# Substitutions in a minibinder against a Pseudomonas DUF3077 protein

The target is a DUF3077 domain-containing protein from Pseudomonas.

Target sequence: MNHQTLSETVQATPDLDGNKDLFNQLMAKVSKRAGAQTIYCELVVVQMLFHFAREAYASGIPLSSLRTAVDEAAVDVEHARTMGGSV

Starting binder sequence: MNEKKFIKVLDKFIDEFEELEKKNNKKFSKEEKEIFEKLINNMKEVKEFVKEKEKKGEEPTEKEIIEIIQLSFYLLASIMIIIVEVILDKEEKS

A model of the two together, with the target as the first chain:
């Protein structure tokens, strides 16, 4: 007998907040290094993300979904500004 | 979205990252290998989520698609940061 819990766990979206936190920790380490290495790392990451977006679109992900995913980053920044007053 | 094609996209990135780690294995610290493996496993979880939708004949919702994209952004960027740090920082000493 399959447990409902196992099926529900498999269908759950993976932990976005946890992976965001891990990325922020890694990026903080890179930012403490010399500027040339940081710039190179950022450029390589941007090019890889562009490649991923291109492949995702080709696989049938709607352009509107790709745009919304990026737009939510700006919303997140604006929300943080209203909550914390960080400017 | 074409779930089978998207799964192939994730597989291609996973395969390329695993090949890069394999070629540079001696340059990875124990901590870096553990983080790399965790991130690869997290990518495989995204893949399995899409696979389960495909098996059931279901499409991810718009919200799920957006979350998959954002997860992929964070995961790919995190893995690339580790790979670049390992390759560039440690090649300087070679």
């Amino acid at each position: 007998m399959n447990h409902q819990t196992l099926s529900e766990t498999v269908q759950a979206t993976p932990d976005l907040d946890g992976n965001k936190d891990l990325f922020n920790q890694l990026m903080a380490k890179v930012s403490k290094r010399a500027g040339a290495q940081t710039i190179y790392c950022e450029l390589v990451v941007v090019q890889m993300l562009f490649h991923f977006a291109r492949e995702a679109y080709a696989s049938g992900i709607p352009l509107s979904s790709l745009r919304t995913a990026v737009d939510e980053a700006a919303v997140d920044v604006e929300h943080a500004r209203t909550m914390g007053g960080s400017v | 979205m074409n779930e089978k094609k998207f799964i192939k996209v994730l597989d291609k990135f996973i395969d390329e990252f695993e090949e890069l780690e394999k070629k540079n294995n001696k340059k990875f610290s124990k901590e870096e290998k553990e983080i790399f493996e965790k991130l690869i496993n997290n990518m495989k979880e995204v893949k399995e989520f899409v696979k389960e939708k495909e098996k059931k004949g279901e499409e991810p919702t718009e919200k799920e698609i957006i979350e998959i994209i954002q997860l992929s952004f964070y995961l790919l960027a995190s893995i690339m940061i580790i790979i670049v740090e390992v390759i560039l920082d440690k090649e300087e000493k070679s």

The structures and binding effects here are computed predictions, so experiments might show something different.

## Round 1: Leu71→Asp

After Leu71→Asp, the binder is predicted to bind far more loosely. Leu71, on the binder's third helix, rests against the target's Pro14, Leu16 and Asn19, whereas the aspartate variant cannot be placed reliably on the target. Pushing a carboxylate against proline and leucine presumably strips away its water without offering a compensating charge. Leu71 stays.

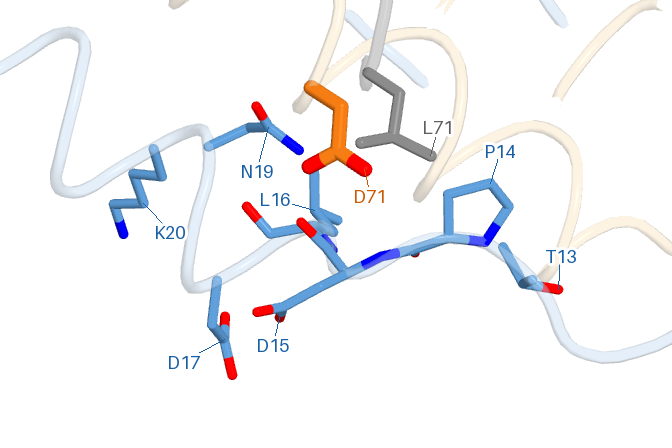
Leu71→Asp laid onto the parent's pose, with the old side chain gray, the new one orange, and target residues including Pro14, Leu16 and Asn19 blue. These views use one predicted model apiece and draw its polar contacts as dashes; the text counts only contacts that most of the models share.

## Round 2: Leu71→Tyr

Given Leu71→Tyr, the variant is expected to bind about as well as the parent sequence. Tyrosine leaves the target's Pro14 and Leu16, lies against Asp15 and Asn19, and hydrogen-bonds to Asn19. Meanwhile binder Asn42 loses its own bond to Asn19, and binder Val46 comes away from Pro14. Gains and losses seem to cancel, and leucine is kept.

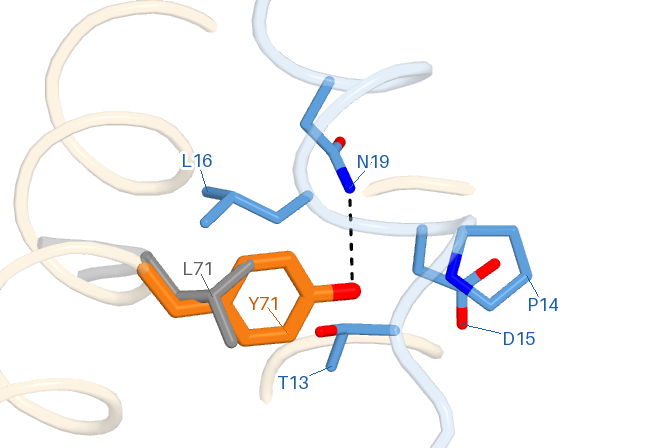
Leu71→Tyr beside target Pro14, Asp15, Leu16 and Asn19.

## Round 3: Asn2→His

For binding to the target, Asn2→His is predicted to be inconsequential. This residue, in the binder's N-terminal loop, makes a backbone-to-backbone hydrogen bond with target Ser59, which histidine preserves. Binder Met1 gains a similar bond to target Gly60 without evident benefit, so the parent sequence stands.

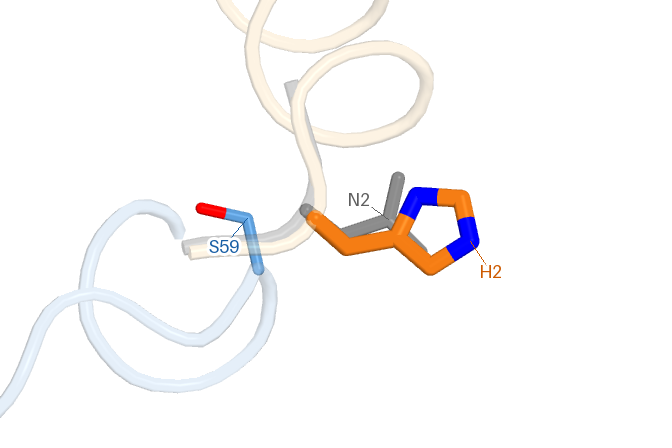
Asn2→His next to target Ser59.

## Round 4: Leu88→Phe

The computed outcome of Leu88→Phe is essentially no change in binding. Near the end of the third helix, Leu88 leans on target Tyr40. Phenylalanine keeps that contact and also reaches target Gln37, but the added surface may be too peripheral to matter. The substitution is not kept.

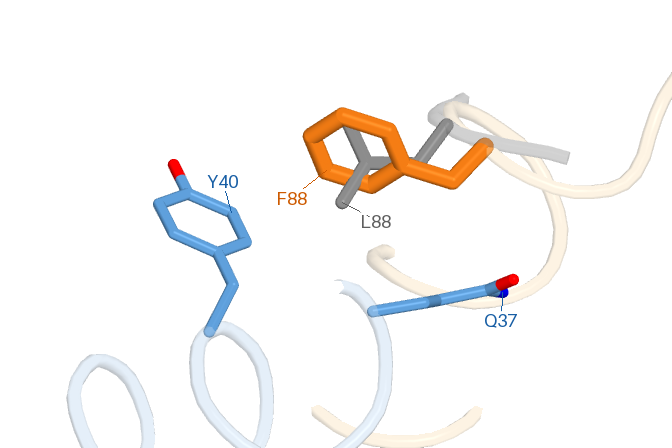
Leu88→Phe with target Gln37 and Tyr40.

## Round 5: Ile66→Trp

As long as it carries Ile66→Trp, the binder is predicted to underperform the parent sequence by a wide margin. Ile66, early in the third helix, fits against Ser65, Thr68 and Ala69 on a target helix. With tryptophan, no dependable bound arrangement emerges. The helices probably approach too closely here to admit an indole, and isoleucine remains.

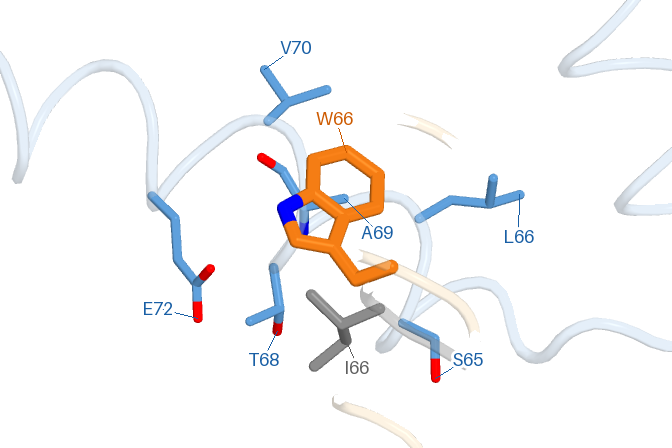
Ile66→Trp laid onto the parent's pose, near target Ser65, Thr68 and Ala69.

## Round 6: Glu64→Thr

One would expect the Glu64→Thr variant to bind about as tightly as the parent sequence. Glu64, on the third helix, only grazes target Thr13, and threonine makes no persistent contact. There appears to be little to lose or gain here, and glutamate stays.

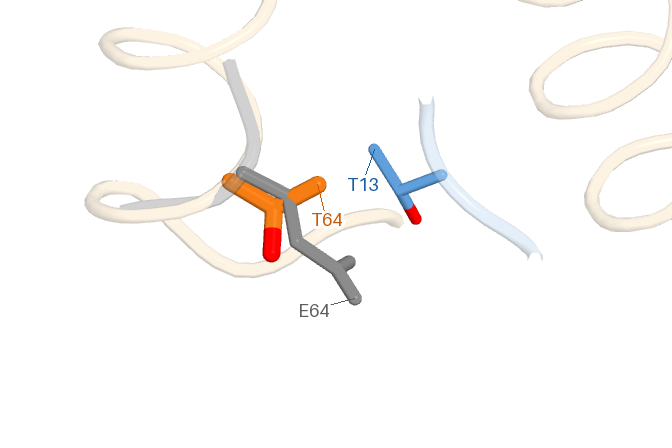
Glu64→Thr near target Thr13.

## Round 7: Glu92→Tyr

After Glu92→Tyr, the binder is predicted to bind much as before. Glu92 sits at the far end of the third helix with no lasting hold on the target. Tyrosine just brushes target Gln37, probably leaving most of its ring in solvent, and is not carried forward.

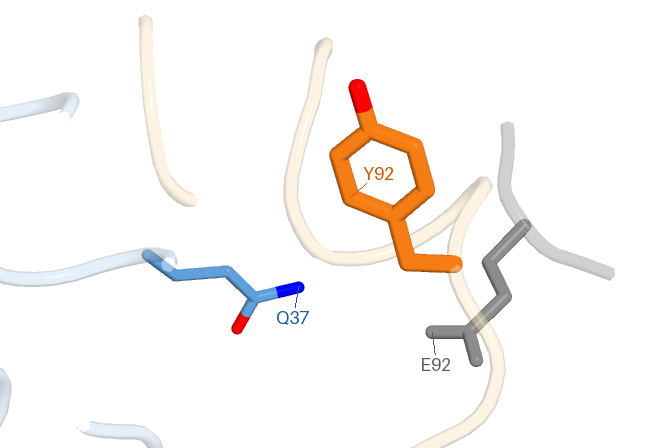
Glu92→Tyr near target Gln37.

## Round 8: Asn2→Asp

Given Asn2→Asp, the variant is expected to match the parent sequence in binding. The backbone hydrogen bond to target Ser59 survives, as it does with histidine. A main-chain interaction need not depend on side-chain charge, which would explain the indifference. Asn2 is retained.

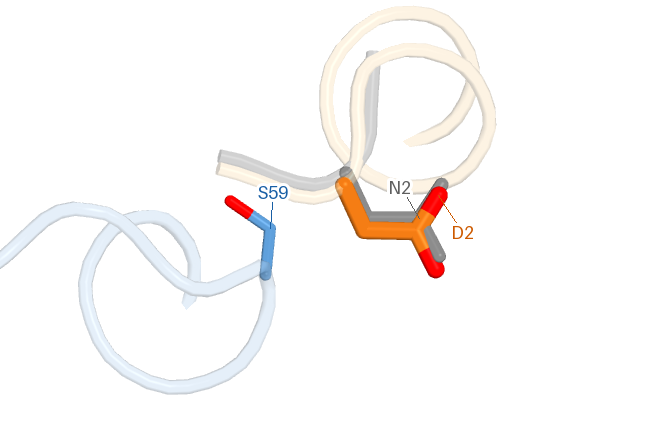
Asn2→Asp beside target Ser59.

## Round 9: Glu92→Leu

For predicted binding, Glu92→Leu makes no real difference. Unlike glutamate, leucine settles against target Gln37. Yet this is the same polar residue that Phe88 and Tyr92 reach in earlier variants, and covering it seems to be worth little. The parent sequence is unchanged.

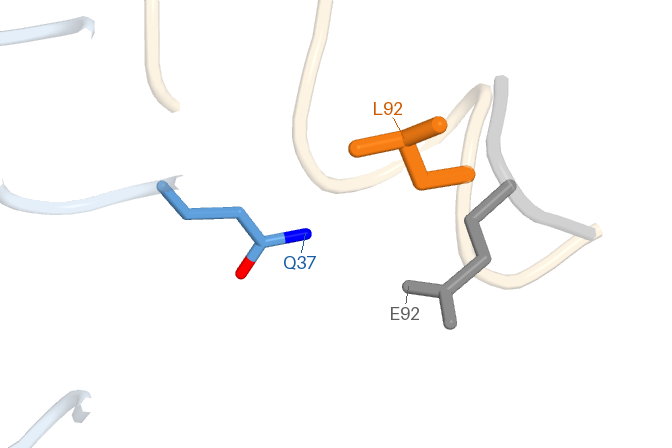
Leucine from Glu92→Leu alongside target Gln37.

## Round 10: Ile69→Val

The modelled outcome of Ile69→Val is roughly unchanged engagement of the target. Ile69, on the third helix, nestles among the target's Ile61, Ser65, Leu66 and Ala69. Valine, one carbon smaller, lets go of Ser65 but keeps the nonpolar partners, which may be the ones that count. Isoleucine stays.

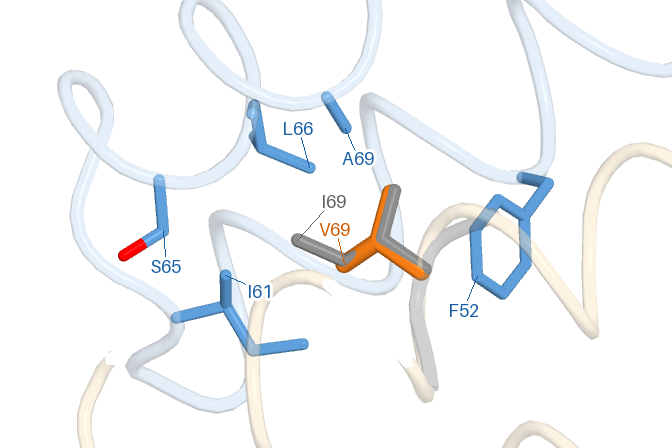
Ile69→Val among target Ile61, Ser65, Leu66 and Ala69.

## Round 11: Ile82→Val

With Ile82→Val included, the binder is expected to track the parent sequence closely. Both side chains reach from the third helix to target Leu26. The smaller branched residue apparently supplies enough hydrophobic surface, but it offers no advantage and is not adopted.

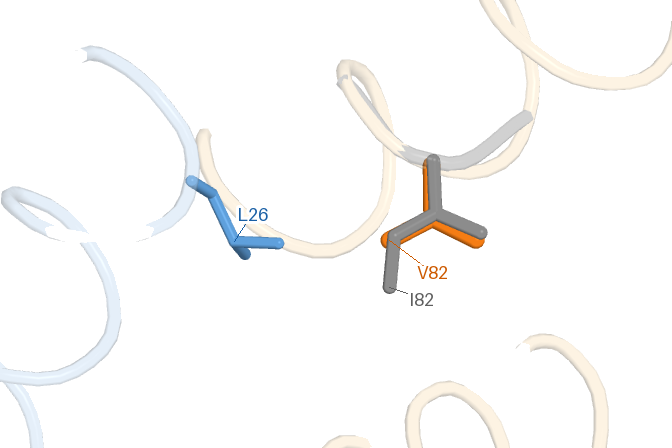
Ile82→Val next to target Leu26.

## Round 12: Glu85→Leu

One would expect the Glu85→Leu variant to bind more tightly than the parent sequence. Glu85, on the third helix, lies against target Val30 and Arg33 and forms a salt bridge with the arginine. Leucine gives up the bridge, still touches both residues and adds target Cys41. Nearby, binder Ile81 trades target Cys41 for Val45.

The likely explanation is that this patch is mainly nonpolar, so the salt bridge does not repay the cost of partly burying a carboxylate. Leu85 enters the parent sequence.

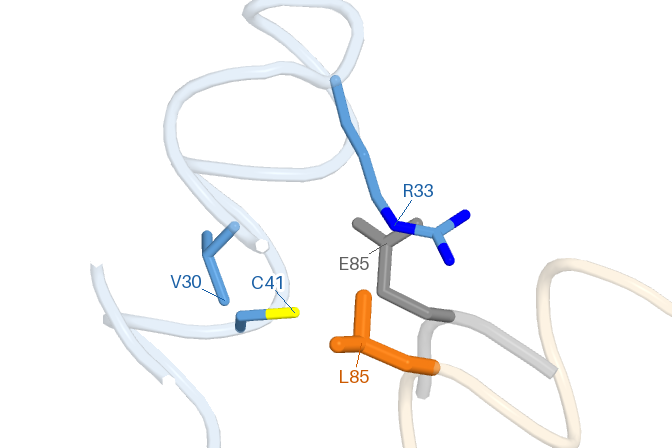
Glu85→Leu with target Val30, Arg33 and Cys41.

## Round 13: Asn42→Asp

After Asn42→Asp, the binder is predicted to bind tighter. Asn42, on the second helix, hydrogen-bonds to target Asn19. Aspartate keeps this bond and also meets target Pro14. A carboxylate can be a stronger acceptor than an amide of nearly the same shape, so it may reinforce an existing polar interaction, whereas at binder position 71 it replaces hydrophobic packing. Asp42 is carried forward with Leu85.

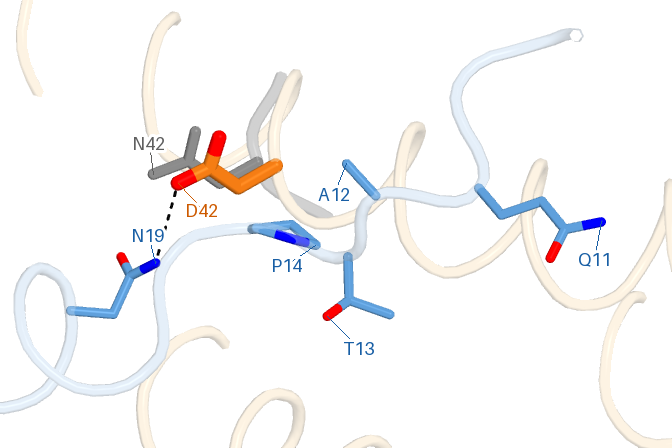
Asn42→Asp near target Thr13, Pro14 and Asn19.

## Round 14: Ile81→Leu

Given Ile81→Leu, the variant is expected to surpass the parent sequence in binding. Ile81, on the third helix, now contacts the target's Phe23, Met27 and Val45. Leucine holds these and extends to Leu26 and Val30. Its neighbours adjust, with binder Val84 exchanging target Tyr40 for Val30 and binder Met80 leaving target Val44.

Because the two residues are isomers, the benefit probably comes from shape, with the branch farther from the backbone better filling this hydrophobic hollow. Leu81 joins the parent sequence.

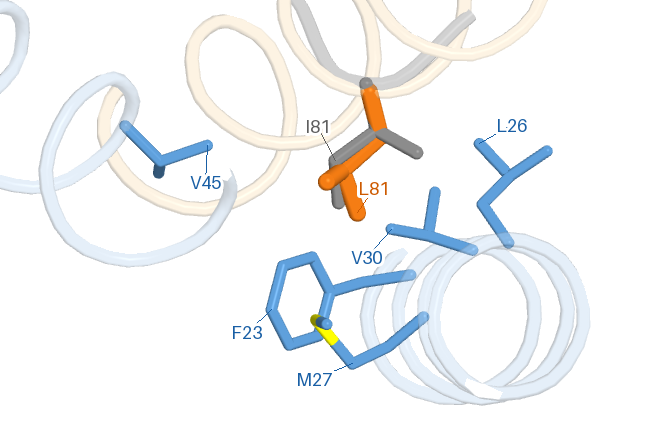
Ile81→Leu among target Phe23, Leu26, Met27, Val30 and Val45.

## Round 15: Leu76→Ile

For binding to the target, Leu76→Ile is computed to be neutral. Midway along the third helix, Leu76 sits against target Met48 and Phe52. Isoleucine adds target Leu49, while binder Ile35 loses touch with target Leu26. Branching seems to matter less here than at position 81, and leucine is kept.

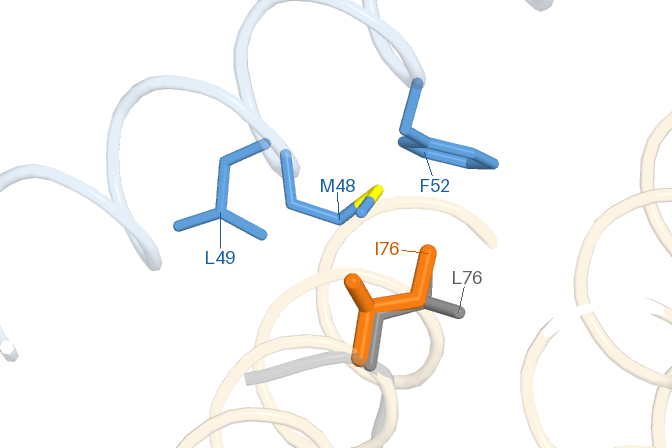
Leu76→Ile beside target Met48, Leu49 and Phe52.

## Round 16: Tyr74→Phe

The predicted outcome of Tyr74→Phe is a loss of binding. Either ring, projecting from the third helix, lies against the target's Leu16, Asn19, Lys20 and Phe23, so these contacts do not explain the result. The hydroxyl may suit the partly polar surroundings, although no specific hydrogen bond is evident. Tyr74 stays.

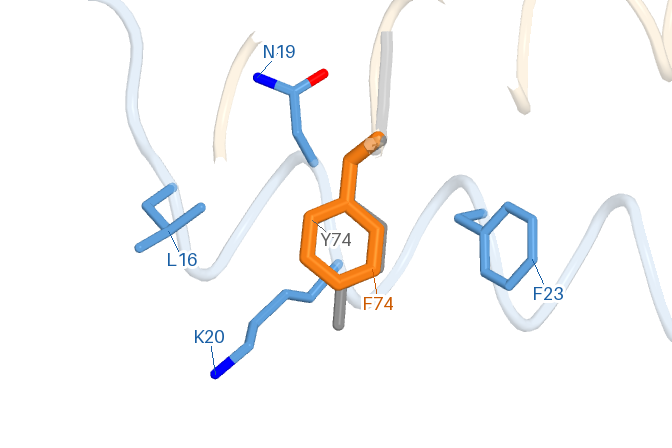
Tyr74→Phe with target Leu16, Asn19, Lys20 and Phe23.

## Round 17: Phe73→Leu

As long as Phe73→Leu is present, the binder is expected to bind less well than the parent sequence. Leucine at this third-helix position still reaches phenylalanine's partners, target Leu49 and Phe52, while binder Tyr74 slips off target Asn19 and binder Ile35 off Leu26. The smaller side chain plausibly fills the space less fully and forfeits aromatic packing with Phe52. Phe73 is retained.

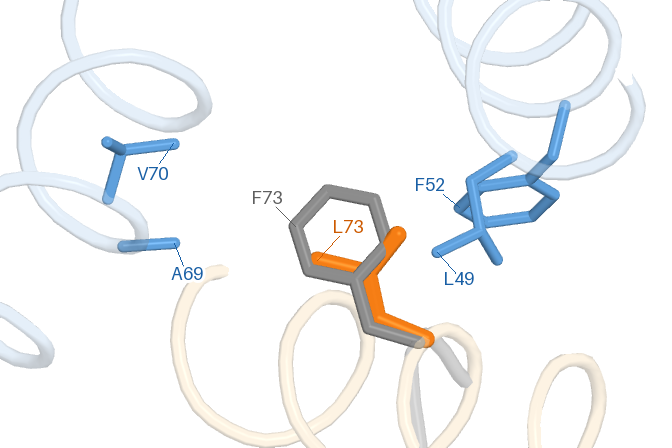
Phe73→Leu near target Leu49, Phe52, Ala69 and Val70.

## Round 18: Asn2→Ser

One would expect the Asn2→Ser variant to hold the target about as tightly as the parent sequence. The backbone bond to target Ser59 again persists, and binder Phe6 loses contact with target Ala56 at no apparent cost. Serine is not carried forward.

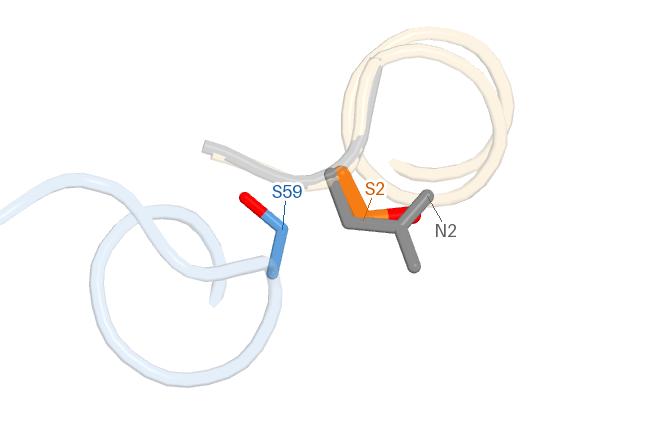
Asn2→Ser alongside target Ser59.

## Round 19: Leu85→Lys

After Leu85→Lys, the binder is predicted to bind much more loosely. In the current parent sequence, Leu85 rests on target Lys29 and Val30, but the lysine variant yields no trustworthy complex. A positive charge here would presumably be repelled by target Lys29 and Arg33 and poorly solvated beside Val30. That fits the predicted order of leucine, then glutamate, then lysine, and Leu85 stays.

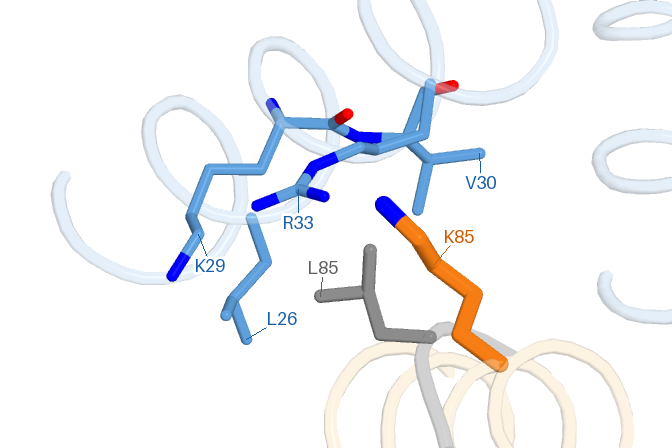
Leu85→Lys laid onto the parent's pose, near target Leu26, Lys29, Val30 and Arg33.

## The final design

The best design combines Glu85→Leu, Asn42→Asp and Ile81→Leu. It is predicted to bind far better than the starting design, and its interface is modelled with confidence.

Final binder sequence: MNEKKFIKVLDKFIDEFEELEKKNNKKFSKEEKEIFEKLINDMKEVKEFVKEKEKKGEEPTEKEIIEIIQLSFYLLASIMLIIVLVILDKEEKS

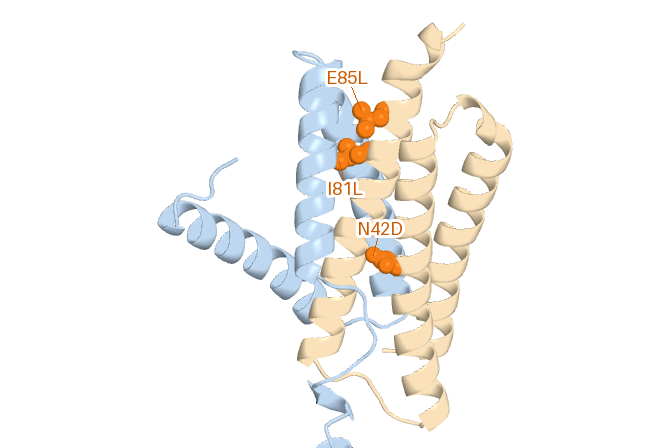
The whole final complex, with the target pale blue, the binder pale orange, and binder Asp42, Leu81 and Leu85 as orange spheres.

## What this target wants from a binder

The predictions favor a long, mostly hydrophobic face on the binder's third helix. Leucine is the preferred residue of those tried at positions 81 and 85, which together cover the target's Phe23, Leu26, Met27, Val30 and Val45. In the middle, the preference is for aromatics, with Phe73 against target Leu49 and Phe52, and Tyr74, hydroxyl included, beside target Asn19 and Lys20. Position 66 suits a compact side chain such as isoleucine, and position 71 a sizeable uncharged one, either leucine or tyrosine. Positions 69, 76 and 82 tolerate the conservative aliphatic exchanges tried.

Around this face, the predictions favor aspartate at binder position 42 as a partner for target Asn19. The final model also has salt bridges from binder Glu31 and Asp89 to target Lys29 and Arg33, respectively, and binder Phe6, Val9 and Phe13 gathered around target Phe52, though no round tests their importance.

The changes to avoid are a negative charge at 71, a positive charge at 85, tryptophan's bulk at 66, and removal of the ring at 73 or the hydroxyl at 74. Substitutions at the peripheral positions 2, 64, 88 and 92 leave predicted binding about the same, even when they add a contact. The predicted gains come from matching shape and polarity at positions that already engage the target.